The target is an ArsR-family DNA-binding transcriptional regulator from Actinomycetes.

Target sequence: MADLQEVLRAVADPARRRVLELLRSGGASAGELSRATGLSPSALSYHLVKLKEAGLVREDKQGRFVFYHLNLTVLEDAAVWFAGFAGRGGDGHE

Starting nanobody binder, numbered sequentially rather than by an antibody scheme: DVQLQASGGGSVQAGGSLRLSCVASQNISSIDNLGWYRQVPGSQRERVALIDGDEINYAGSVEGRFTISRDNAKNSIYLQMNNLKPEDSAVYYCRAVDGNFYWGQGTQVTVSS

Computed backbone of the complex, before any changes:
């Protein structure tokens, strides 16, 4: 499991949460994310480095393009941790 | 907001062809990033083909078989899919990038061996 502390620091930033939300529907290049968020390329690059360091995204290099994808395992682990506080650690029909 | 409507899916035998169309609700001539993605159950959507300005990018698994194009006069994006394989079976989505990601509804492609 990725370090929960690093995950929580990474998702505390609203810009990084927006990037993660965009990636829910599939991978995207840095240019696509820049256009969708309105962040400059350099600001987005900084955020992508932070997300990658936290294990929340992975890179897929395709020629001159770099595509970013969610790391669903890391996200699911964090979600289980949050759910524990609400008493919803599992589905009620199991 | 850009509304997209995809069509052209269906069932074909392996080796066959299909042409997907995606019609936008607005003029797309100013949109420089348009693409097609596909999704099988249990997986994230994966890029199939992308127009990014003057550049075109294909997933390695479809390169040489699929062709993305656009027709700005018709506000449309197309995916010509040739030499289809069973592993191309998926729901196909078109996407436009314009201050957000805008997705079409999916169209099912099923390729039988």
């Amino acid at each position: 499991m990725a370090d929960l502390q690093e995950v929580l620091r990474a998702v505390a930033d609203p810009a990084r949460r927006r990037v993660l939300e965009l990636l829910r529907s599939g991978g995207a290049s840095a240019g696509e994310l820049s256009r969708a968020t309105g962040l400059s390329p350099s600001a987005l690059s900084y955020h992508l480095v932070k997300l990658k360091e936290a294990g929340l995204v992975r890179e897929d290099k395709q020629g001159r393009f770099v595509f970013y994808h969610l790391n669903l395992t890391v996200l699911e682990d964090a979600a289980v941790w949050f759910a524990g506080f609400a008493g919803r650690g599992g589905d009620g029909h199991e | 907001d850009v509304q997209l409507q995809a069509s052209g899916g269906g069932s074909v035998q392996a080796g066959g062809s299909l042409r997907l169309s995606c019609v936008a609700s607005q003029n797309i001539s100013s949109i420089d990033n348009l693409g097609w993605y596909r999704q099988v159950p249990g997986s994230q959507r994966e890029r199939v083909a992308l127009i990014d300005g003057d550049e075109i990018n294909y997933a390695g698994s479809v390169e040489g078989r699929f062709t993305i194009s656009r027709d700005n006069a018709k506000n449309s994006i197309y995916l010509q899919m040739n030499n289809l394989k069973p592993e191309d079976s998926a729901v196909y989505y078109c996407r436009a990038v314009d201050g957000n990601f805008y997705w079409g509804q999916g169209t099912q492609v099923t390729v039988s061996s």

All structures and binding effects here are computed, and only experiments could confirm them.

## Step 1: Position 57

In the binder's CDR2, N57 rests against target F65. What does N to K at position 57 do?

Prediction: Binding is much weaker, and no reliable binding mode emerges. A long, positively charged side chain may suit this aromatic patch poorly, especially with target R64 nearby.

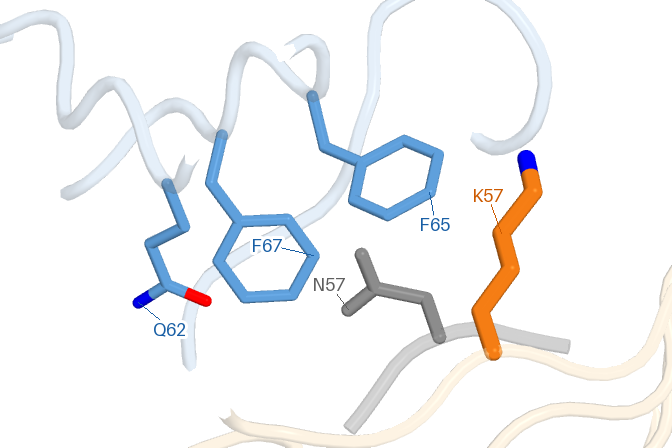
N to K at position 57 near target Q62, F65 and F67, with the old side chain gray, the new one orange and target residues blue. Here and below, any dashes link polar atoms that lie close in one sampled model; the text goes by what most predictions agree on, which may be fewer bonds.

## Step 2: Positions 95 and 100

In CDR3, R95 forms a salt bridge with target E32, and N100 hydrogen-bonds to target R18. How do R to E at position 95 and N to D at position 100 fare?

Prediction: Affinity drops sharply, and the complex cannot be placed with confidence. Putting a negative charge opposite target E32 is a plausible cause, though neither mutation is isolated.

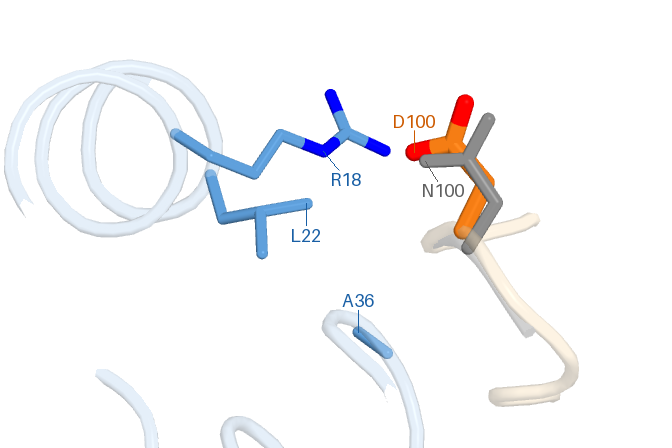
N to D at position 100, with target R18, L22 and A36.

## Step 3: Positions 52 and 101

CDR2's D52 pairs with target R35 and touches F65, while CDR3's F101 lies against target L22, A28, E32 and A36. What follows from D to W at position 52 and F to L at position 101?

Prediction: The pair badly underperforms in silico, with no dependable pose. Tryptophan removes a charge pair and adds bulk, while leucine covers less surface; either could matter.

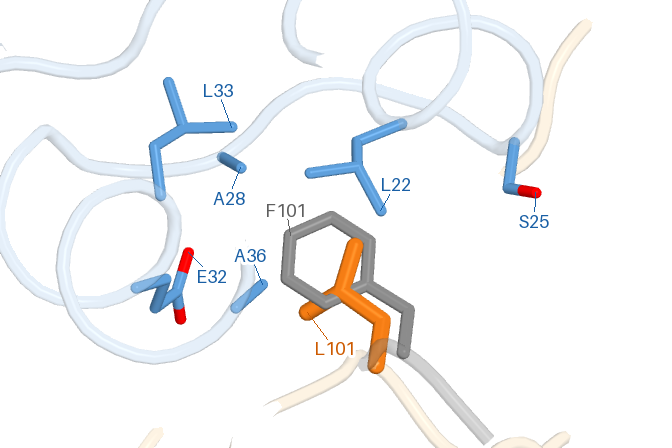
F to L at position 101, with target L22, A28, E32 and A36.

## Step 4: Positions 99 and 101

CDR3's G99 only grazes target R18, R35 and A36. What about G to D at position 99, with F to I at position 101, the broadly packed ring?

Prediction: Affinity is essentially unchanged, so the baseline stays. D99 makes a backbone hydrogen bond to target R18, while I101 retains only L22. Binder L50 and D52 lose packing, but the framework gains contacts with target S25, Q62 and H69, perhaps compensating.

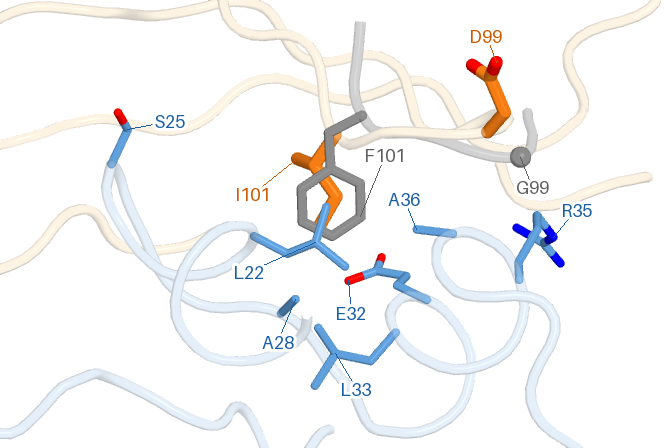
F to I at position 101 and G to D at position 99, with target L22, E32, R35 and A36.

## Step 5: Positions 50, 97 and 101

CDR2's L50 touches target E32 and F67, and CDR3's V97 touches target R35 and A36, beside F101. What comes of L to K at position 50, V to Y at position 97 and F to P at position 101?

Prediction: The trio greatly diminishes binding, and placement becomes uncertain. Three hydrophobic contacts change in charge, size or backbone flexibility, so the cause is unresolved.

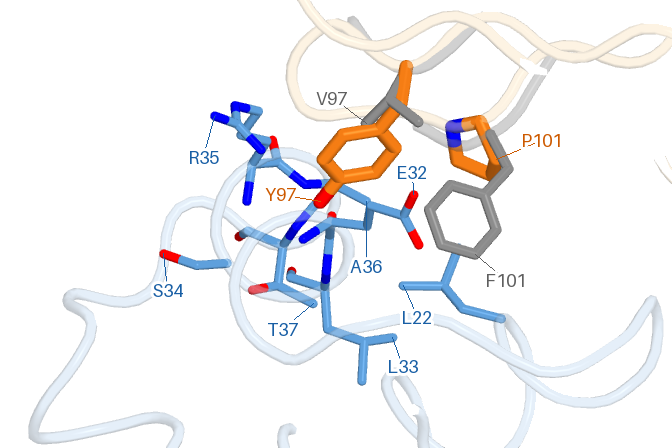
F to P at position 101 and V to Y at position 97, overlaid on the baseline pose near target L22, E32, R35 and A36.

## Step 6: Positions 33, 57 and 97

CDR1's N33 hydrogen-bonds to target E32, while N57 meets target F65 and V97 meets R35 and A36. How do N to P at position 33, N to S at position 57 and V to I at position 97 compare?

Prediction: Binding is weaker. P33 and I97 both touch target E32 and R35, S57 keeps F65, and binder Y37 gains a hydrogen bond to E32. That may not offset losing the bond from N33, the salt bridge from binder D32 to target R35, and CDR2 packing on target F65 and F67.

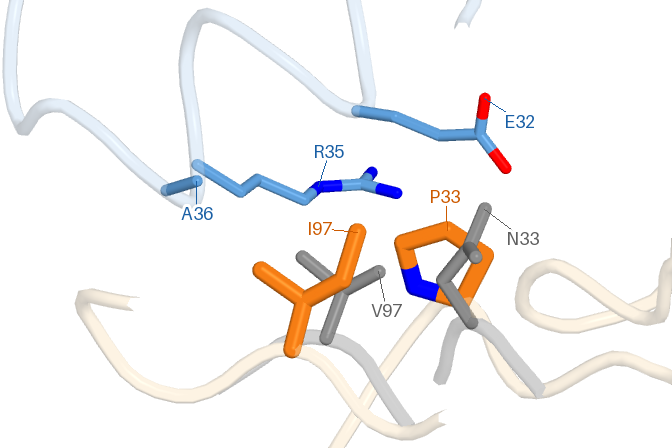
V to I at position 97 and N to P at position 33, with target E32, R35 and A36.

## Step 7: Positions 56 and 99

CDR2's I56 has no lasting target contact, and G99 skims target R18, R35 and A36. What happens with I to T at position 56 and G to K at position 99?

Prediction: The pair outperforms in silico and becomes the baseline. T56 just brushes target F65, K99 stays peripheral, and V97 shifts from target A36 to E32. These contacts do not readily explain the gain.

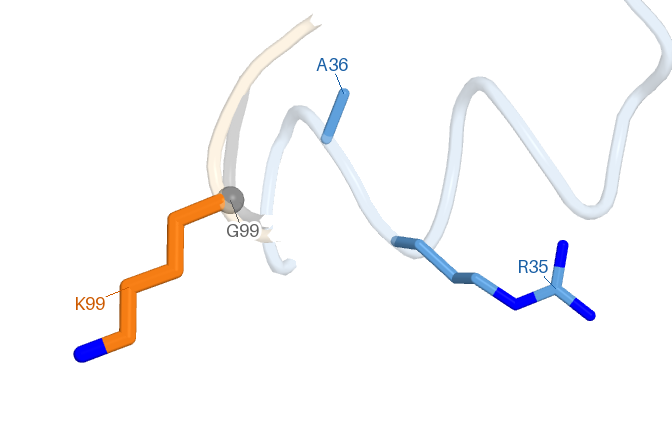
G to K at position 99, with target R35 and A36.

## Step 8: Position 32

In this baseline, CDR1's D32 hardly reaches target R35. What does D to V at position 32 change?

Prediction: Affinity increases, and the mutation is carried forward. V32 packs against target R35, probably exploiting arginine's hydrocarbon stretch. Binder N33 switches its hydrogen bond from target E32 to R35, V97 regains A36, and the K99 backbone replaces N100 in bonding to target R18.

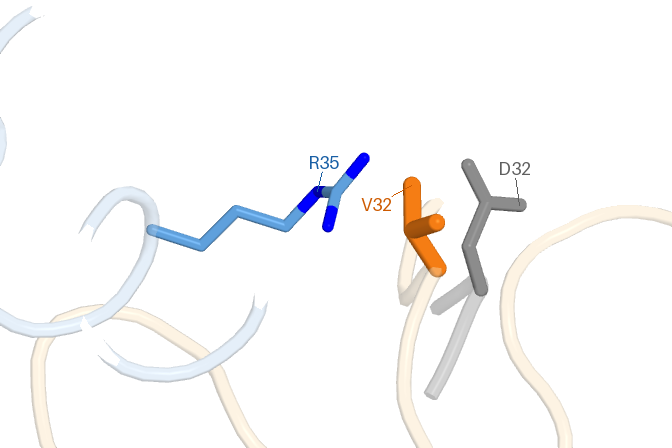
D to V at position 32, with target R35.

## Step 9: Positions 32 and 98

V32 now leans on target R35, while CDR3's D98 only skims target R35 and A36. How do V to P at position 32 and D to T at position 98 perform?

Prediction: They reduce affinity. P32 still touches target R35, and T98 forms a backbone-to-backbone hydrogen bond with A36. However, N33 swaps target R35 for E32 and V97 loses A36, possibly undoing a useful arrangement.

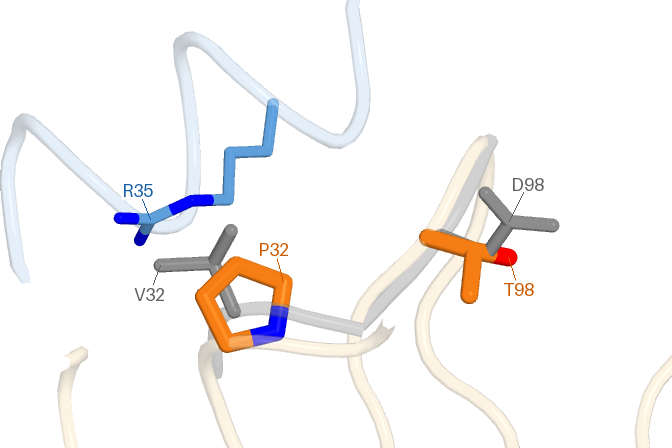
D to T at position 98 and V to P at position 32, with target R35.

## Step 10: Positions 95, 99 and 100

R95 pairs with target E32, the K99 backbone bonds to target R18, and N100 grazes R18, L22 and A36. What results from R to I at position 95, K to R at position 99 and N to Y at position 100?

Prediction: Binding is far weaker, without a credible pose. As in step 2, the R95 salt bridge is a suspect, though the other mutations may contribute.

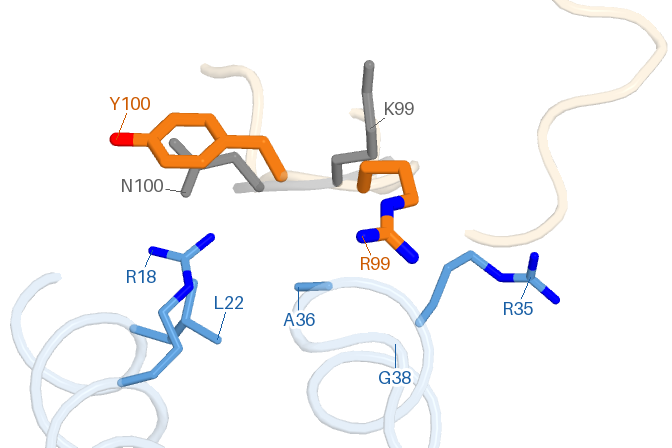
K to R at position 99 and N to Y at position 100, with target R18, L22, R35 and A36.

## Step 11: Positions 33 and 55

N33 touches target E32 and hydrogen-bonds to R35, and CDR2's E55 forms a salt bridge with target R64. What about N to L at position 33 and E to I at position 55?

Prediction: Affinity decreases. L33 touches target E32 and R35, and I55 touches R64 and F65, but neither side chain can bond to an arginine, a likely cost. Binder V32 also slips off target R35.

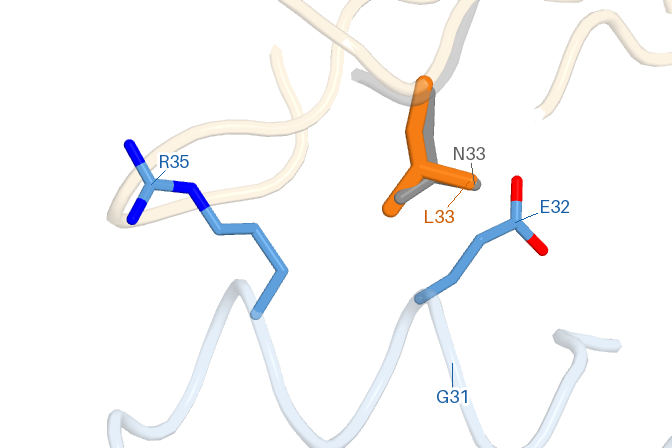
N to L at position 33, with target G31, E32 and R35.

## Step 12: Position 32

V32 offers target R35 a nonpolar surface. How does V to E at position 32 compare?

Prediction: The mutation diminishes binding, so valine stays. The glutamate forms a salt bridge with target R35, but binder N33, V97 and K99 lose their links to target R35, A36 and R18, respectively. An exposed charge pair may be worth less than the contacts it displaces.

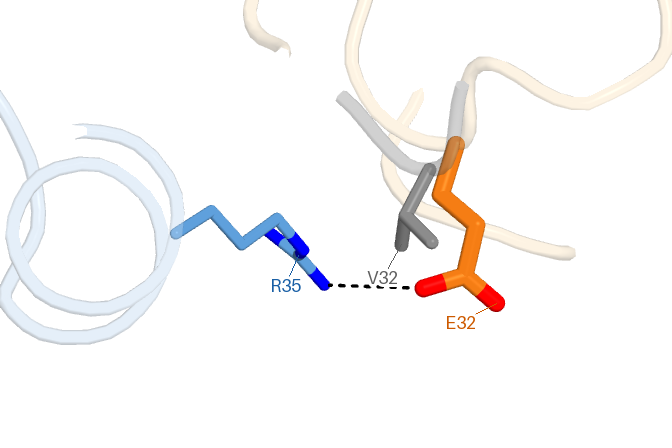
V to E at position 32, with target R35.

## Step 13: Positions 98, 100 and 101

D98 and N100 lie at the interface's edge near target A36, while F101 spans target L22, A28, E32 and A36. What do D to T at position 98, N to Y at position 100 and F to W at position 101 bring?

Prediction: The design underperforms heavily in silico, with no trustworthy placement. Two larger rings may crowd the target helices.

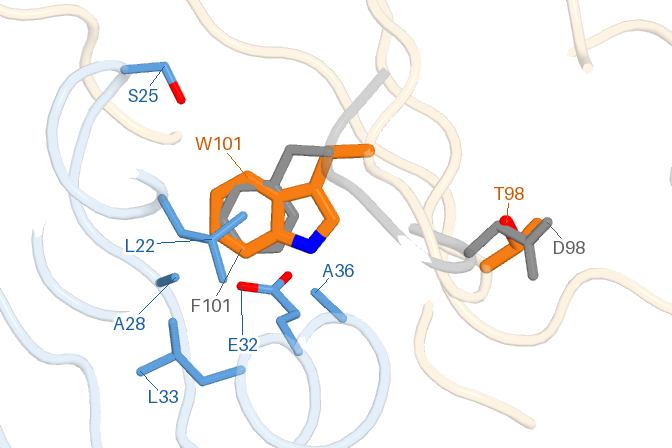
F to W at position 101 and D to T at position 98, with target L22, A28, E32 and A36.

## Step 14: Positions 98 and 101

D98 skims target R35 and A36, and F101 reaches across to target L22. With N100 retained, how do D to S at position 98 and F to W at position 101 fare?

Prediction: Affinity again falls steeply, and no clear pose emerges. Tryptophan, shared with step 13, may be too bulky, although both steps also alter position 98.

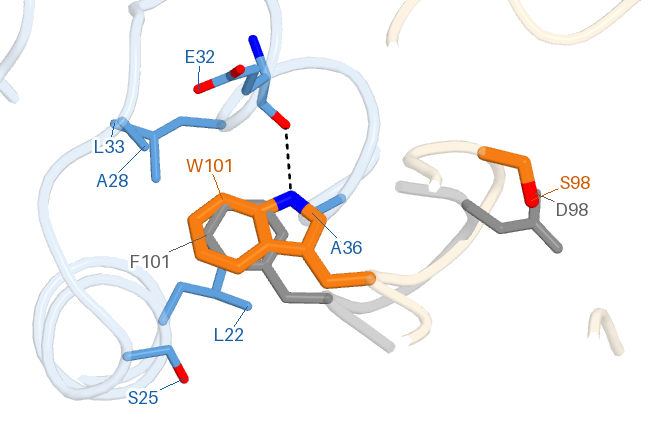
F to W at position 101 and D to S at position 98, with target L22, A28, E32 and A36.

## Step 15: Positions 97 and 101

V97 and F101 both contact target E32 and A36. What follows from V to A at position 97 and F to N at position 101?

Prediction: Binding is much weaker, and the arrangement is uncertain. Both mutations remove hydrophobic surface, probably leaving the target helices poorly covered.

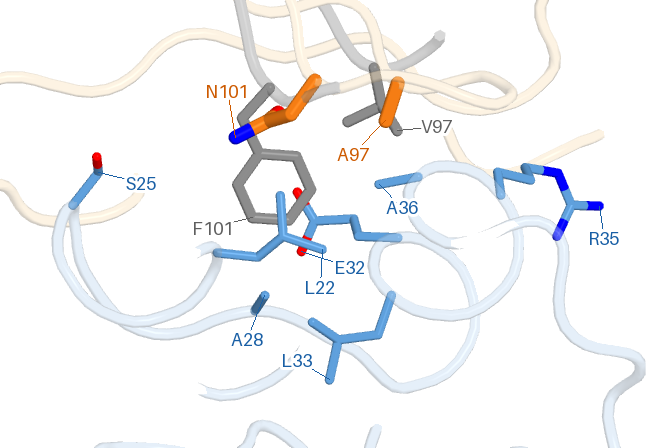
F to N at position 101 and V to A at position 97, with target L22, E32, R35 and A36.

## Step 16: Positions 50, 57 and 100

L50 and N57 both lie against target F65 and F67, while N100 brushes target R18, L22 and A36. What happens with L to G at position 50, N to K at position 57 and N to D at position 100?

Prediction: Affinity decreases markedly, with no convincing pose. K57 alone had a similar effect in step 1, and deleting leucine's side chain may compound it.

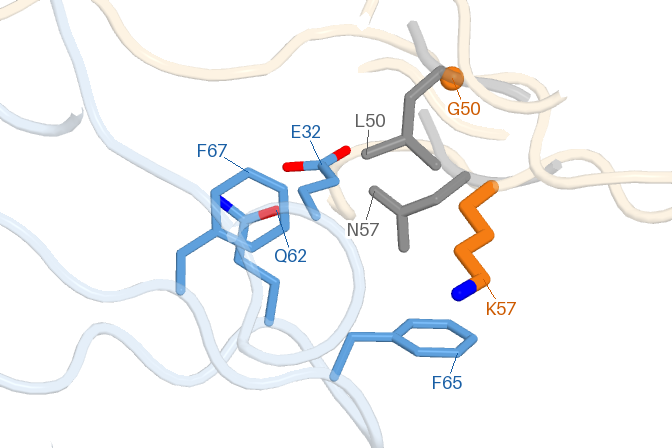
N to K at position 57 and L to G at position 50, with target E32, Q62, F65 and F67.

## Step 17: Positions 98 and 100

Both D98 and N100 touch the target only lightly, around its A36. What do D to E at position 98 and N to D at position 100 do?

Prediction: Binding holds about level, and the baseline stays. Both new residues remain peripheral, which suggests D100 was not the main problem in step 16.

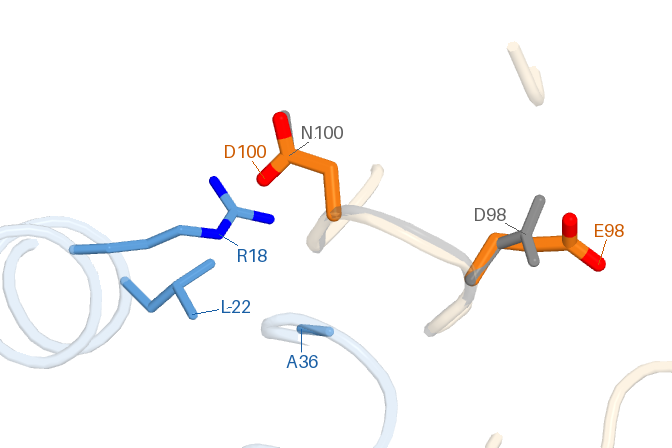
N to D at position 100 and D to E at position 98, with target R18, L22 and A36.

## Step 18: Position 98

D98 sits at the fringe of target R35 and A36. What about D to E at position 98 alone?

Prediction: Affinity is little changed, and the mutation is not kept. The longer acid still only grazes those residues, apparently finding no partner.

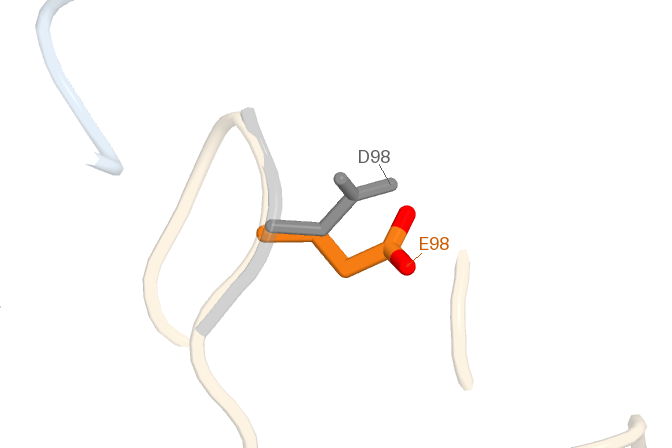
D to E at position 98, with no target residue close enough to draw.

## Step 19: Positions 33, 52 and 98

N33 hydrogen-bonds to target R35, D52 pairs with that arginine and touches target F65, and D98 is peripheral. How do N to E at position 33, D to E at position 52 and D to A at position 98 perform?

Prediction: The trio boosts binding and becomes the baseline. E33 takes over the salt bridge with target R35, while E52 hydrogen-bonds to target S29 and keeps F65. A98 stays peripheral, and binder L50 and E55 add packing. Giving the two acids separate partners may help, though no mutation is isolated.

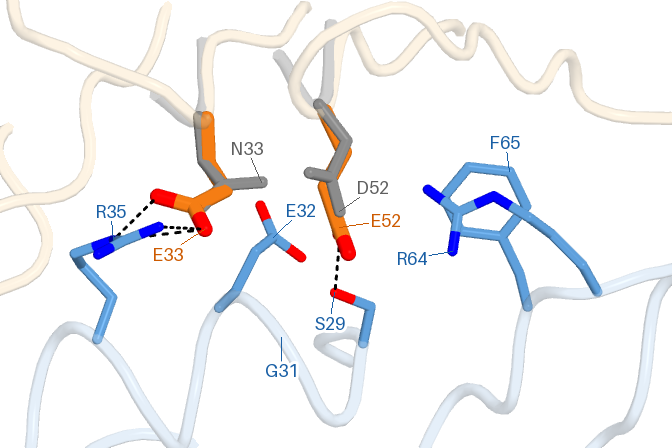
N to E at position 33 and D to E at position 52, with target S29, E32, R35 and F65.

## The resulting design

The best design overall combines steps 7, 8 and 19, carrying V32, E33, E52, T56, A98 and K99. Its predicted binding is far stronger than the starting nanobody's, and its interface is modelled with confidence.

Final sequence: DVQLQASGGGSVQAGGSLRLSCVASQNISSIVELGWYRQVPGSQRERVALIEGDETNYAGSVEGRFTISRDNAKNSIYLQMNNLKPEDSAVYYCRAVAKNFYWGQGTQVTVSS

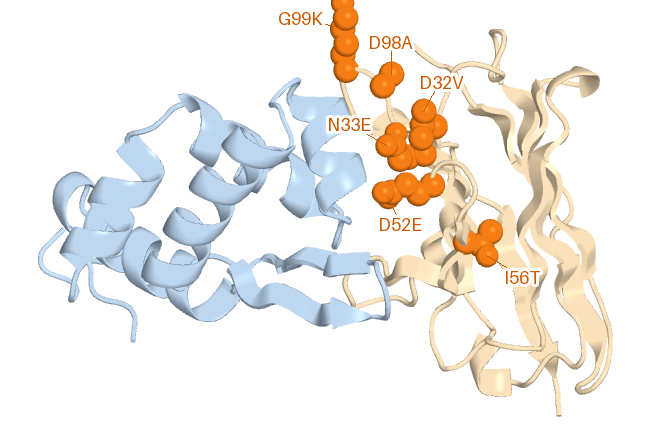
The final complex, with the target pale blue, the binder pale orange and side chains that differ from the start as orange spheres.

## What this target wants

The predictions favor charge pairs supported by hydrophobic packing. Around the target's helices, that means binder R95 opposite target E32, and an acid at position 33 beside valine at position 32 for target R35. V97 and F101 supply nonpolar cover, with the ring spanning target L22, A28, E32 and A36. Isoleucine at position 101 is tolerated alongside D99.

At the target's strands, they favor binder L50 and a neutral N57 against target F65 and F67, with E55 pairing with target R64 and E52 bonding to nearby S29. Framework residues Y37, R47 and W103 add hydrogen bonds to target G27, Q62 and S25, respectively. Binder positions 98 to 100 appear more forgiving.

The clearest things to avoid are lysine at binder position 57 and glutamate in place of V32, each tested alone. Combined mutations also argue against replacing R95, putting tryptophan at position 101, or stripping away hydrophobic contacts. A new salt bridge is not automatically expected to enhance affinity, since the neighboring contacts matter too.